# A nanobody against Flavobacterium PsbP

The starting design was a 118-residue nanobody (VHH) that met its target, the PsbP protein from Flavobacterium, with all three CDR loops.

Target sequence: MKNSLSILFLFLSLSSFGQISEQKIFNGSTYQITYPIEWKLDESGRNRTEFYLFHSPTVGKFGNNINLMIQNLEGMNLNLDSYTELSQRQIETNGKLLSTVRKSKNGLEFHEIIFESNYNSIEIRYLQQYYLKNSKAYILTFTAIKNEYDNIVPKAKEIFETFILN

Starting nanobody: QVQLQESGGGLVQAGGSLRLSCAGSGRGIIILLMAWFRQAPGKEREFVSSIRFIDGGTVYRDSVKGRFTIARDNAANAVYLQMNSLKPEDTAVYYCAAQLLHQPVPYWGQGTQVTVSS

Folding the sequences together gives this model.
Amino acid sequence: MKNSLSILFLFLSLSSFGQISEQKIFNGSTYQITYPIEWKLDESGRNRTEFYLFHSPTVGKFGNNINLMIQNLEGMNLNLDSYTELSQRQIETNGKLLSTVRKSKNGLEFHEIIFESNYNSIEIRYLQQYYLKNSKAYILTFTAIKNEYDNIVPKAKEIFETFILN
Amino acid sequence: QVQLQESGGGLVQAGGSLRLSCAGSGRGIIILLMAWFRQAPGKEREFVSSIRFIDGGTVYRDSVKGRFTIARDNAANAVYLQMNSLKPEDTAVYYCAAQLLHQPVPYWGQGTQVTVSS
């Protein structure tokens, strides 16, 4: 009885401990991102994005998501500071700036912004990261219904940490 | 909704001058660069001039240097093309284009006709 209970408890613990969410890798020409399979990939190019990763099951018409947009900045004479300043000006015109911070990852600087806006009478909260490399801006965005944001953003941040520029 | 509206085209004699204007409208737009292109009938569209909104840096097609001057008004979201010493080969539809922050594809106006007669 003692060994049987200990073995059963160990098996339950190992089963929980050993469970790994299946991960997928999406490769672009200049970047890579890794995401859990429960996020649904859309690489159709809709809204001029590289991809969407949809998290939420369908609830009404809005899908909480991560997306990537790339903007060519050749000839624009912009750096991360001036790009961020212009973006913050646009955010303050259309919504509410909540947080703005400069960060670094593996020697590459990026800027992180949290803001809110209204979209079709729905309050949306955004976590955005700006990476500038080789005269391109990479805009990585987590978009969520405000009341759902805090529940999902830890998972979104884990996915953001896997983002690699080549 | 973003719109670009050109104006100032028309008929002018060779050696004359025209001033083209283009204004961008839309809520919360940030313009990075505005440019003029032109297209004569049966020809490919060609670059004329551009100006960066952040610092006013300009680029000109060689054939218009010294004759055309591009200028910006950041507060009005507008760009202007002063065209002096006009030649018949400048006859074309002139198009305004804008590159906007967070918009990877440029916006285009409808064009304005410039006709230079002998």

All structures and binding effects described here were computed, and none was measured. Residues are numbered sequentially along each chain, without an antibody numbering scheme.

CDR3 lay across the target's helix at Y83 to Q90 and its strand at M69 and Q71, reaching loop residue R48. CDR1 met the same helix and, along with CDR2, the target loop around M76. In each round, a script made one or two replacements in the reference, the best design up to that point.

## CDR3 against the target helix

Round 1 made the replacement L101S, at a CDR3 leucine that rested against target Y83, L86, S87 and Q90. When serine was introduced, what we saw was far looser predicted binding. The variant could not be placed reliably on the target, probably because a small polar side chain could not cover the hydrophobic surface of Y83 and L86.

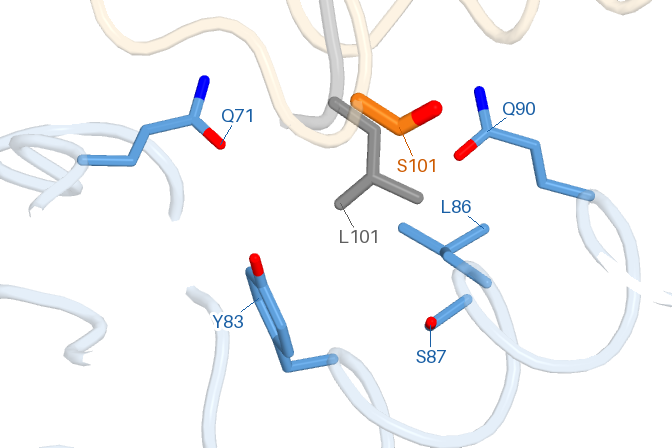
L101S laid onto the earlier pose, with the old side chain gray, the new one orange, and target Q71, Y83, L86, S87 and Q90 blue. Each close-up shows one of several predicted models, with close polar atoms joined by dashes; the text goes by what most predictions agree on, which may be fewer bonds.

Round 2 tried L101V at the same helix contact. Here the replacement sharply lowered predicted binding, and again no dependable pose emerged. Valine is hydrophobic but shorter than leucine and branched nearer the backbone, which suggested that the site needed reach as well as nonpolar character. The starting design remained the reference.

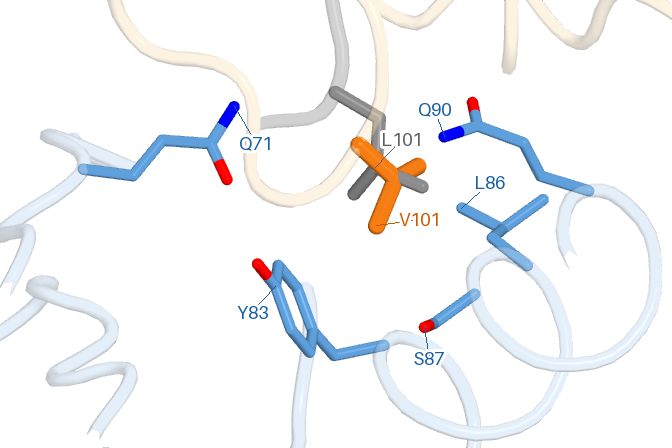
L101V beside target Q71, Y83, L86, S87 and Q90.

## Contacts across the three loops

Round 3 paired G28Q in CDR1 with Q103S in CDR3. The old residues made backbone hydrogen bonds to target Q90 and Q71, respectively. Where these replacements were made, modelled affinity slipped, and neither was kept. Both bonds survived and Q28 added a contact with target N94, so the contacts did not explain the decline.

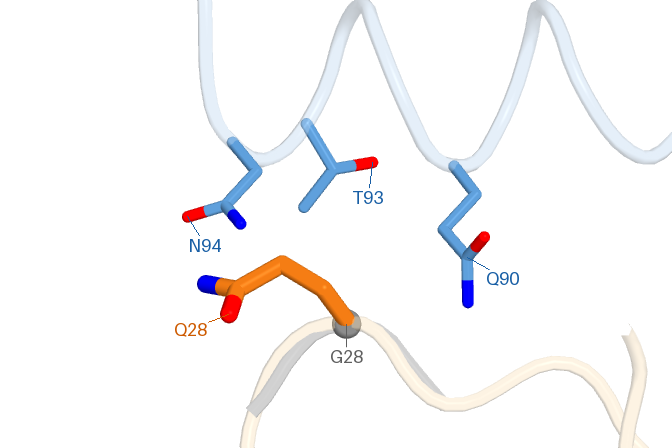
G28Q near target Q90, T93 and N94.

Round 4 combined R52H and P104F. In CDR2, R52 hydrogen-bonded to the backbone of target G75 and lay against M76 and N77, while P104 in CDR3 touched target R48 and M69. With the pair introduced, the prediction was much looser binding, and the reference stood. No trustworthy pose was found. Histidine may have lacked arginine's reach, or phenylalanine may have disturbed a loop shaped by proline, but the effects could not be separated.

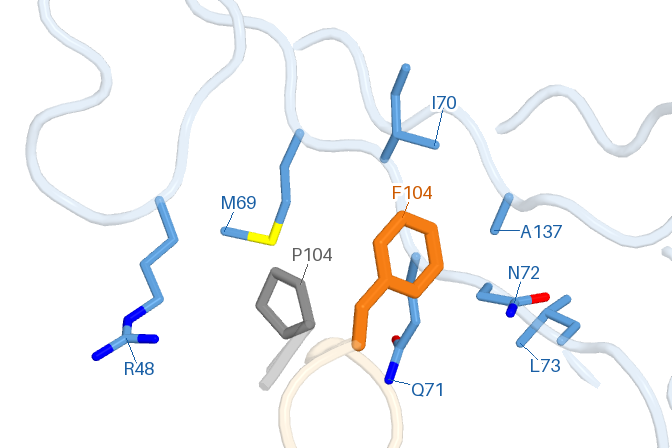
P104F laid onto the earlier pose, near target R48, M69, Q71 and their neighbours.

Round 5 made L33F, at a CDR1 leucine in contact with target M76. Here the aromatic replacement lowered computed binding, so leucine stayed. F33 only grazed M76, suggesting that the rigid ring fitted this spot less well despite its larger surface.

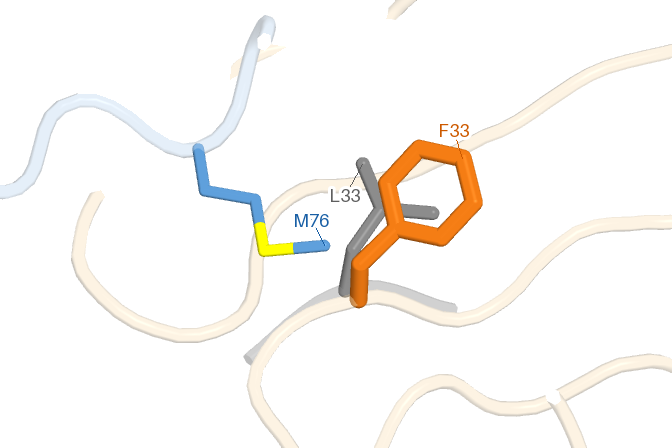
L33F next to target M76.

## CDR3 near target R48 and the strands

Round 6 brought Q99E and V105Y into CDR3, where Q99 had leaned on target M76 and V105 on target R48. Where both were made, predicted affinity climbed, and this variant became the reference.

The pose shifted. E99 formed a salt bridge with target R48, lay against M69 and hydrogen-bonded to Q71. Y105 met target Y119 and Y126, with a hydrogen bond to the latter. Binder L32 reached target Q71, and binder R52 bonded to the backbone of target N72. Binder I30 took over from G28 in making a backbone hydrogen bond to target Q90, while losing its packing against R89 and Q90. Charge pairing and aromatic contact both plausibly helped, though this round isolated neither.

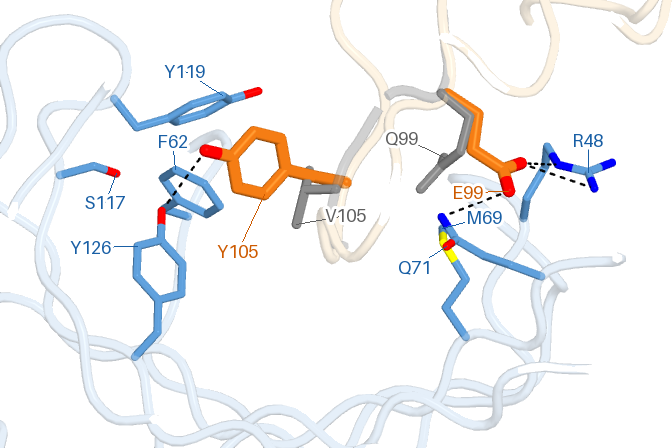
Q99E and V105Y, with the old binder laid onto the new pose, among target residues including R48, M69, Q71, Y119 and Y126.

## CDR1 and CDR3 around target Q90

Round 7 tested I29S, at a CDR1 residue that only brushed target Q90. On introducing serine, we saw looser modelled binding and retained isoleucine. S29 skimmed target Q90 and N94, binder Q1 gained a backbone hydrogen bond to N94, and binder H102 settled against Q90. These gains did not account for the result; isoleucine may have helped support CDR1 itself.

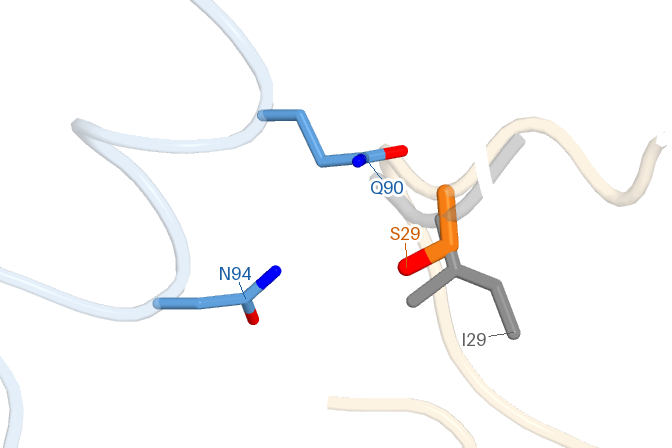
I29S near target Q90 and N94.

Round 8 made H102G. This CDR3 histidine contacted target Y83, S87, I91, F115 and Y130 and hydrogen-bonded to Q90 and Q128, while its backbone bonded to Q71, Y83 and Q128. Here removing the side chain raised predicted binding, and G102 joined E99 and Y105 in the reference.

Glycine kept the backbone bonds, and neighbouring L101 gained contact with target S87. The backbone therefore seemed to be the useful part of this position. For all its contacts, histidine may have crowded the site or cost too much to bury away from water.

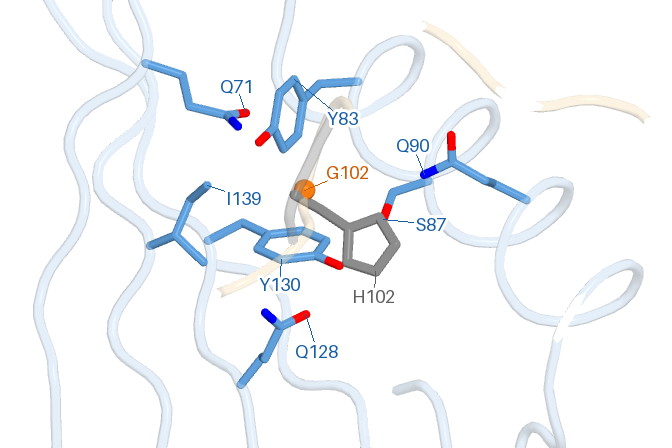
H102G among target Q71, Y83, S87, Q90, Q128, Y130 and I139.

## CDR3 along the target strands

Round 9 combined Q103A and Y105F. Q103 had only glancing contact with target M69, Q71, Q90, I91 and Q128, and Y105 now simply rested on target Y126. Where the two replacements were made, computed affinity was roughly preserved, and the reference was unchanged. A103 remained lightly engaged and F105 still met Y126, suggesting that the glutamine amide and tyrosine hydroxyl contributed little in this pose.

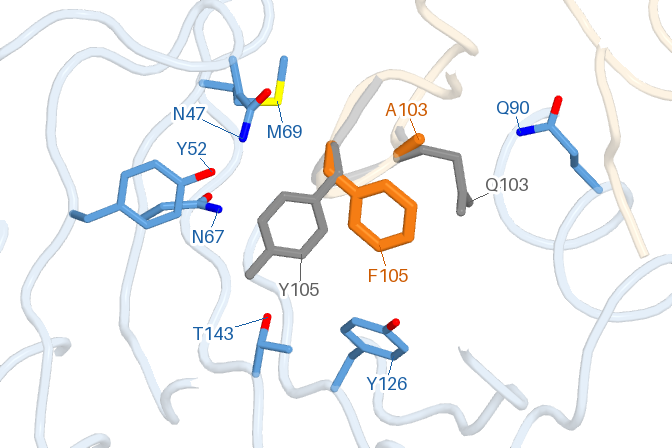
Y105F and Q103A with target residues including N47, M69, Q90 and Y126.

Round 10 paired E99Q with G102Q. E99 held the salt bridge to target R48 and also engaged M69 and Q71, while G102 bonded through its backbone to target Q71, Y83 and Q128. Introducing both glutamines gave looser predicted binding, and they were dropped.

Q99 made only faint contact with its former partners. Q102 kept the backbone bonds, touched target S87, I91 and Y130, and hydrogen-bonded to Q90 and Q128, but binder L101 lost S87. The missing charge, renewed crowding or both could have been responsible.

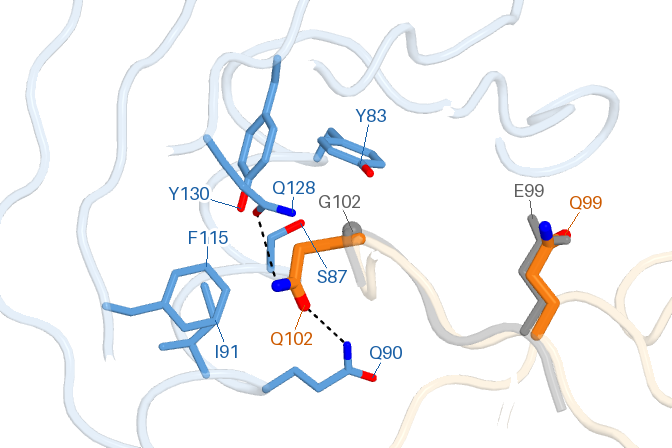
The G102Q and E99Q variant, with target residues including S87, Q90, I91, Q128 and Y130.

Round 11 made E99G alone, removing the side chain that engaged target R48, M69 and Q71. Here the replacement greatly lowered modelled binding and was not kept. G99 had no lasting contact with the target. This pointed to the glutamate as an anchor, although glycine's flexibility might also have loosened CDR3.

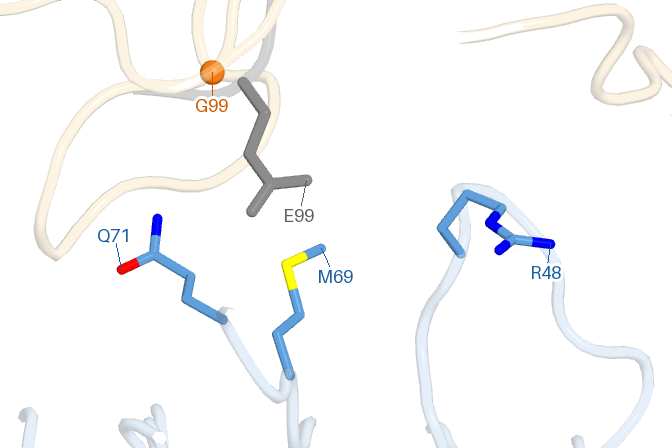
E99G beside target R48, M69 and Q71.

Round 12 combined E99S, at the same salt bridge, with P104A, at a proline seated against target Y126 and T141. Where these were made, predicted affinity fell steeply, and the reference stood. S99 merely brushed target Q71, and A104 retained only T141. Losing the charge pair was a likely cause, with a possible further cost from losing the proline ring against Y126.

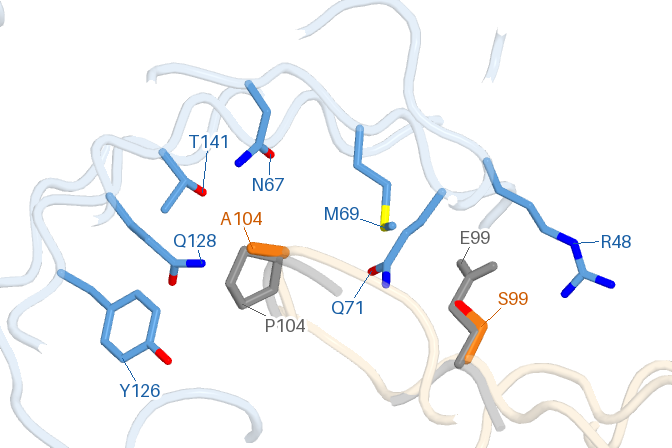
P104A and E99S with target residues including R48, Q71, Y126 and T141.

## The target helix and the loop around M76

Round 13 tried L101Y. The leucine lay against target Y83, L86 and S87, with a backbone hydrogen bond to Q90. When tyrosine was introduced, what we saw was essentially steady predicted binding, so leucine stayed.

Y101 kept those contacts and extended to target M76 and L78. Binder I30, F37 and R52 gained contact with target Q90, R48 and M76, respectively. In exchange, binder L32 lost target M76, R52 lost its bond to target N72, and G102 lost its bond to target Q71. The site apparently accepted a larger, mostly hydrophobic side chain, with gains and losses roughly cancelling.

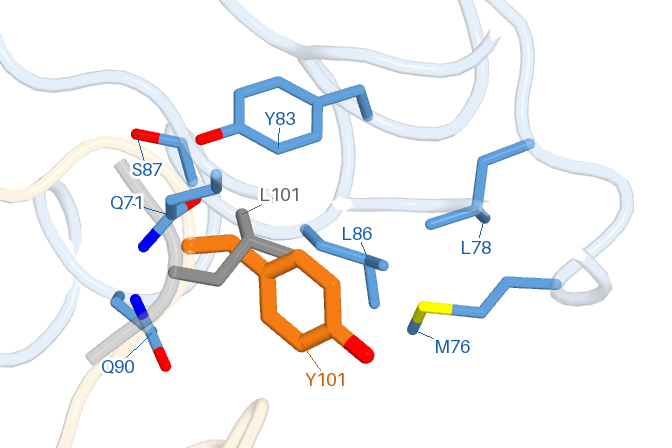
L101Y among target Q71, M76, L78, Y83, L86, S87 and Q90.

Round 14 paired R52K with G102I. R52 hydrogen-bonded to the backbone of target N72 and E74, and the G102 backbone to target Q71, Y83 and Q128. Here the pair lowered computed binding by a wide margin and was discarded. The variant had no reliable placement. Branched isoleucine may have blocked the close approach of CDR3, or lysine may have failed to reproduce arginine's hydrogen bonds.

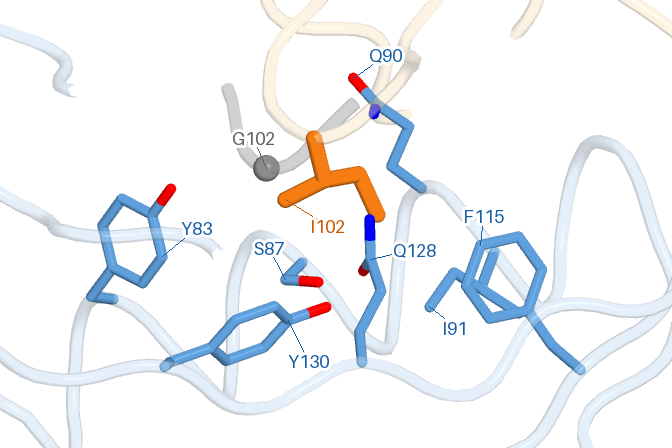
G102I among target Y83, S87, Q90, I91, F115, Q128 and Y130.

## Near target R48 and R89

Round 15 made E99N, at the glutamate that engaged target R48, M69 and Q71. Where asparagine was placed, modelled affinity slipped, and glutamate was retained. N99 scarcely reached R48, and binder R52 lost its bond to the backbone of target N72. Like the other neutral residues tried here, asparagine probably suffered from being unable to form the salt bridge.

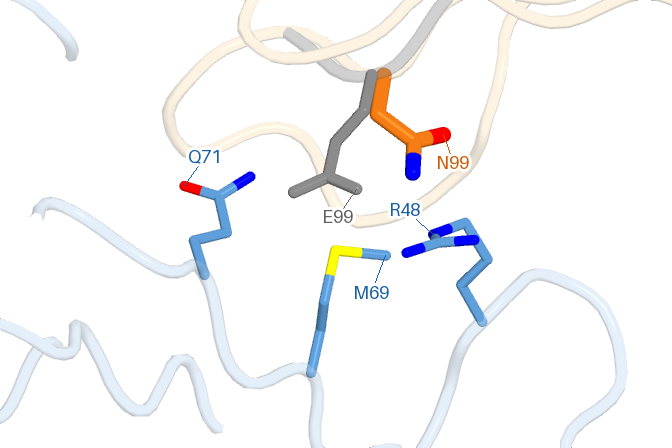
E99N beside target R48, M69 and Q71.

Round 16 tested G28D, at a CDR1 glycine that now only skimmed target Q90. With aspartate introduced, predicted binding held about steady, and the reference was unchanged. D28 lay against target R89 and hydrogen-bonded to T93, while binder I54 gained contact with target G75. The new polar contacts may have done little more than replace interactions with water.

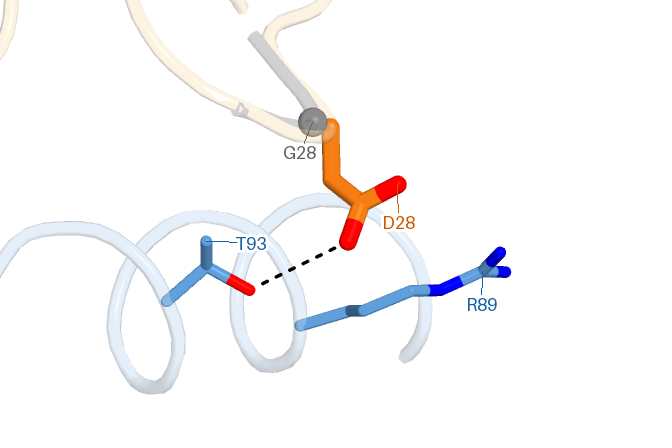
G28D near target R89 and T93.

## The interface as a whole

The best design was the reference from round 8, carrying Q99E, H102G and V105Y. It was predicted to bind far better than the starting nanobody, with a confidently modelled interface.

Final nanobody: QVQLQESGGGLVQAGGSLRLSCAGSGRGIIILLMAWFRQAPGKEREFVSSIRFIDGGTVYRDSVKGRFTIARDNAANAVYLQMNSLKPEDTAVYYCAAELLGQPYPYWGQGTQVTVSS

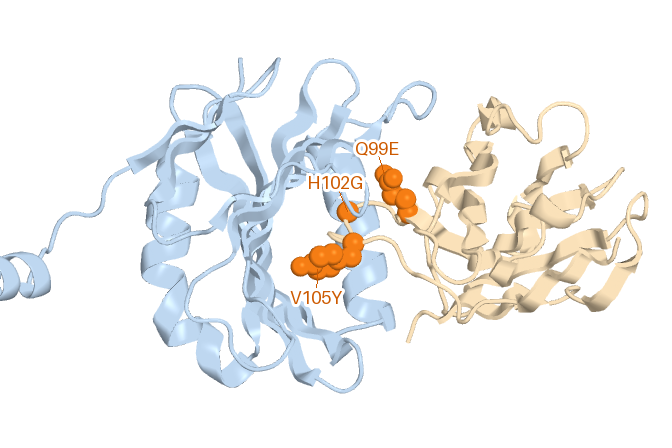
The whole final complex, with the target pale blue, the binder pale orange and the side chains that differ from the start as orange spheres.

The predictions favored an interface carried by CDR3. At binder position 99 they preferred glutamate, with the charge and length to pair with target R48 while engaging M69 and Q71. At 101 they favored a sizeable hydrophobic side chain, leucine or tyrosine, against target Y83 and L86. At 102 they preferred glycine, whose backbone bonded to target Q71, Y83 and Q128. Proline at 104 and an aromatic ring at 105 covered target Y126, although neither position was tested alone.

Around this core, the favored design kept binder I29 and L33, with R52 bonding to the target's loop backbone. Binder positions 28 and 103 tolerated aspartate and alanine without predicted benefit. The predictions argued against neutral residues at 99, short side chains at 101 and bulk at 102, even where that bulk added contacts.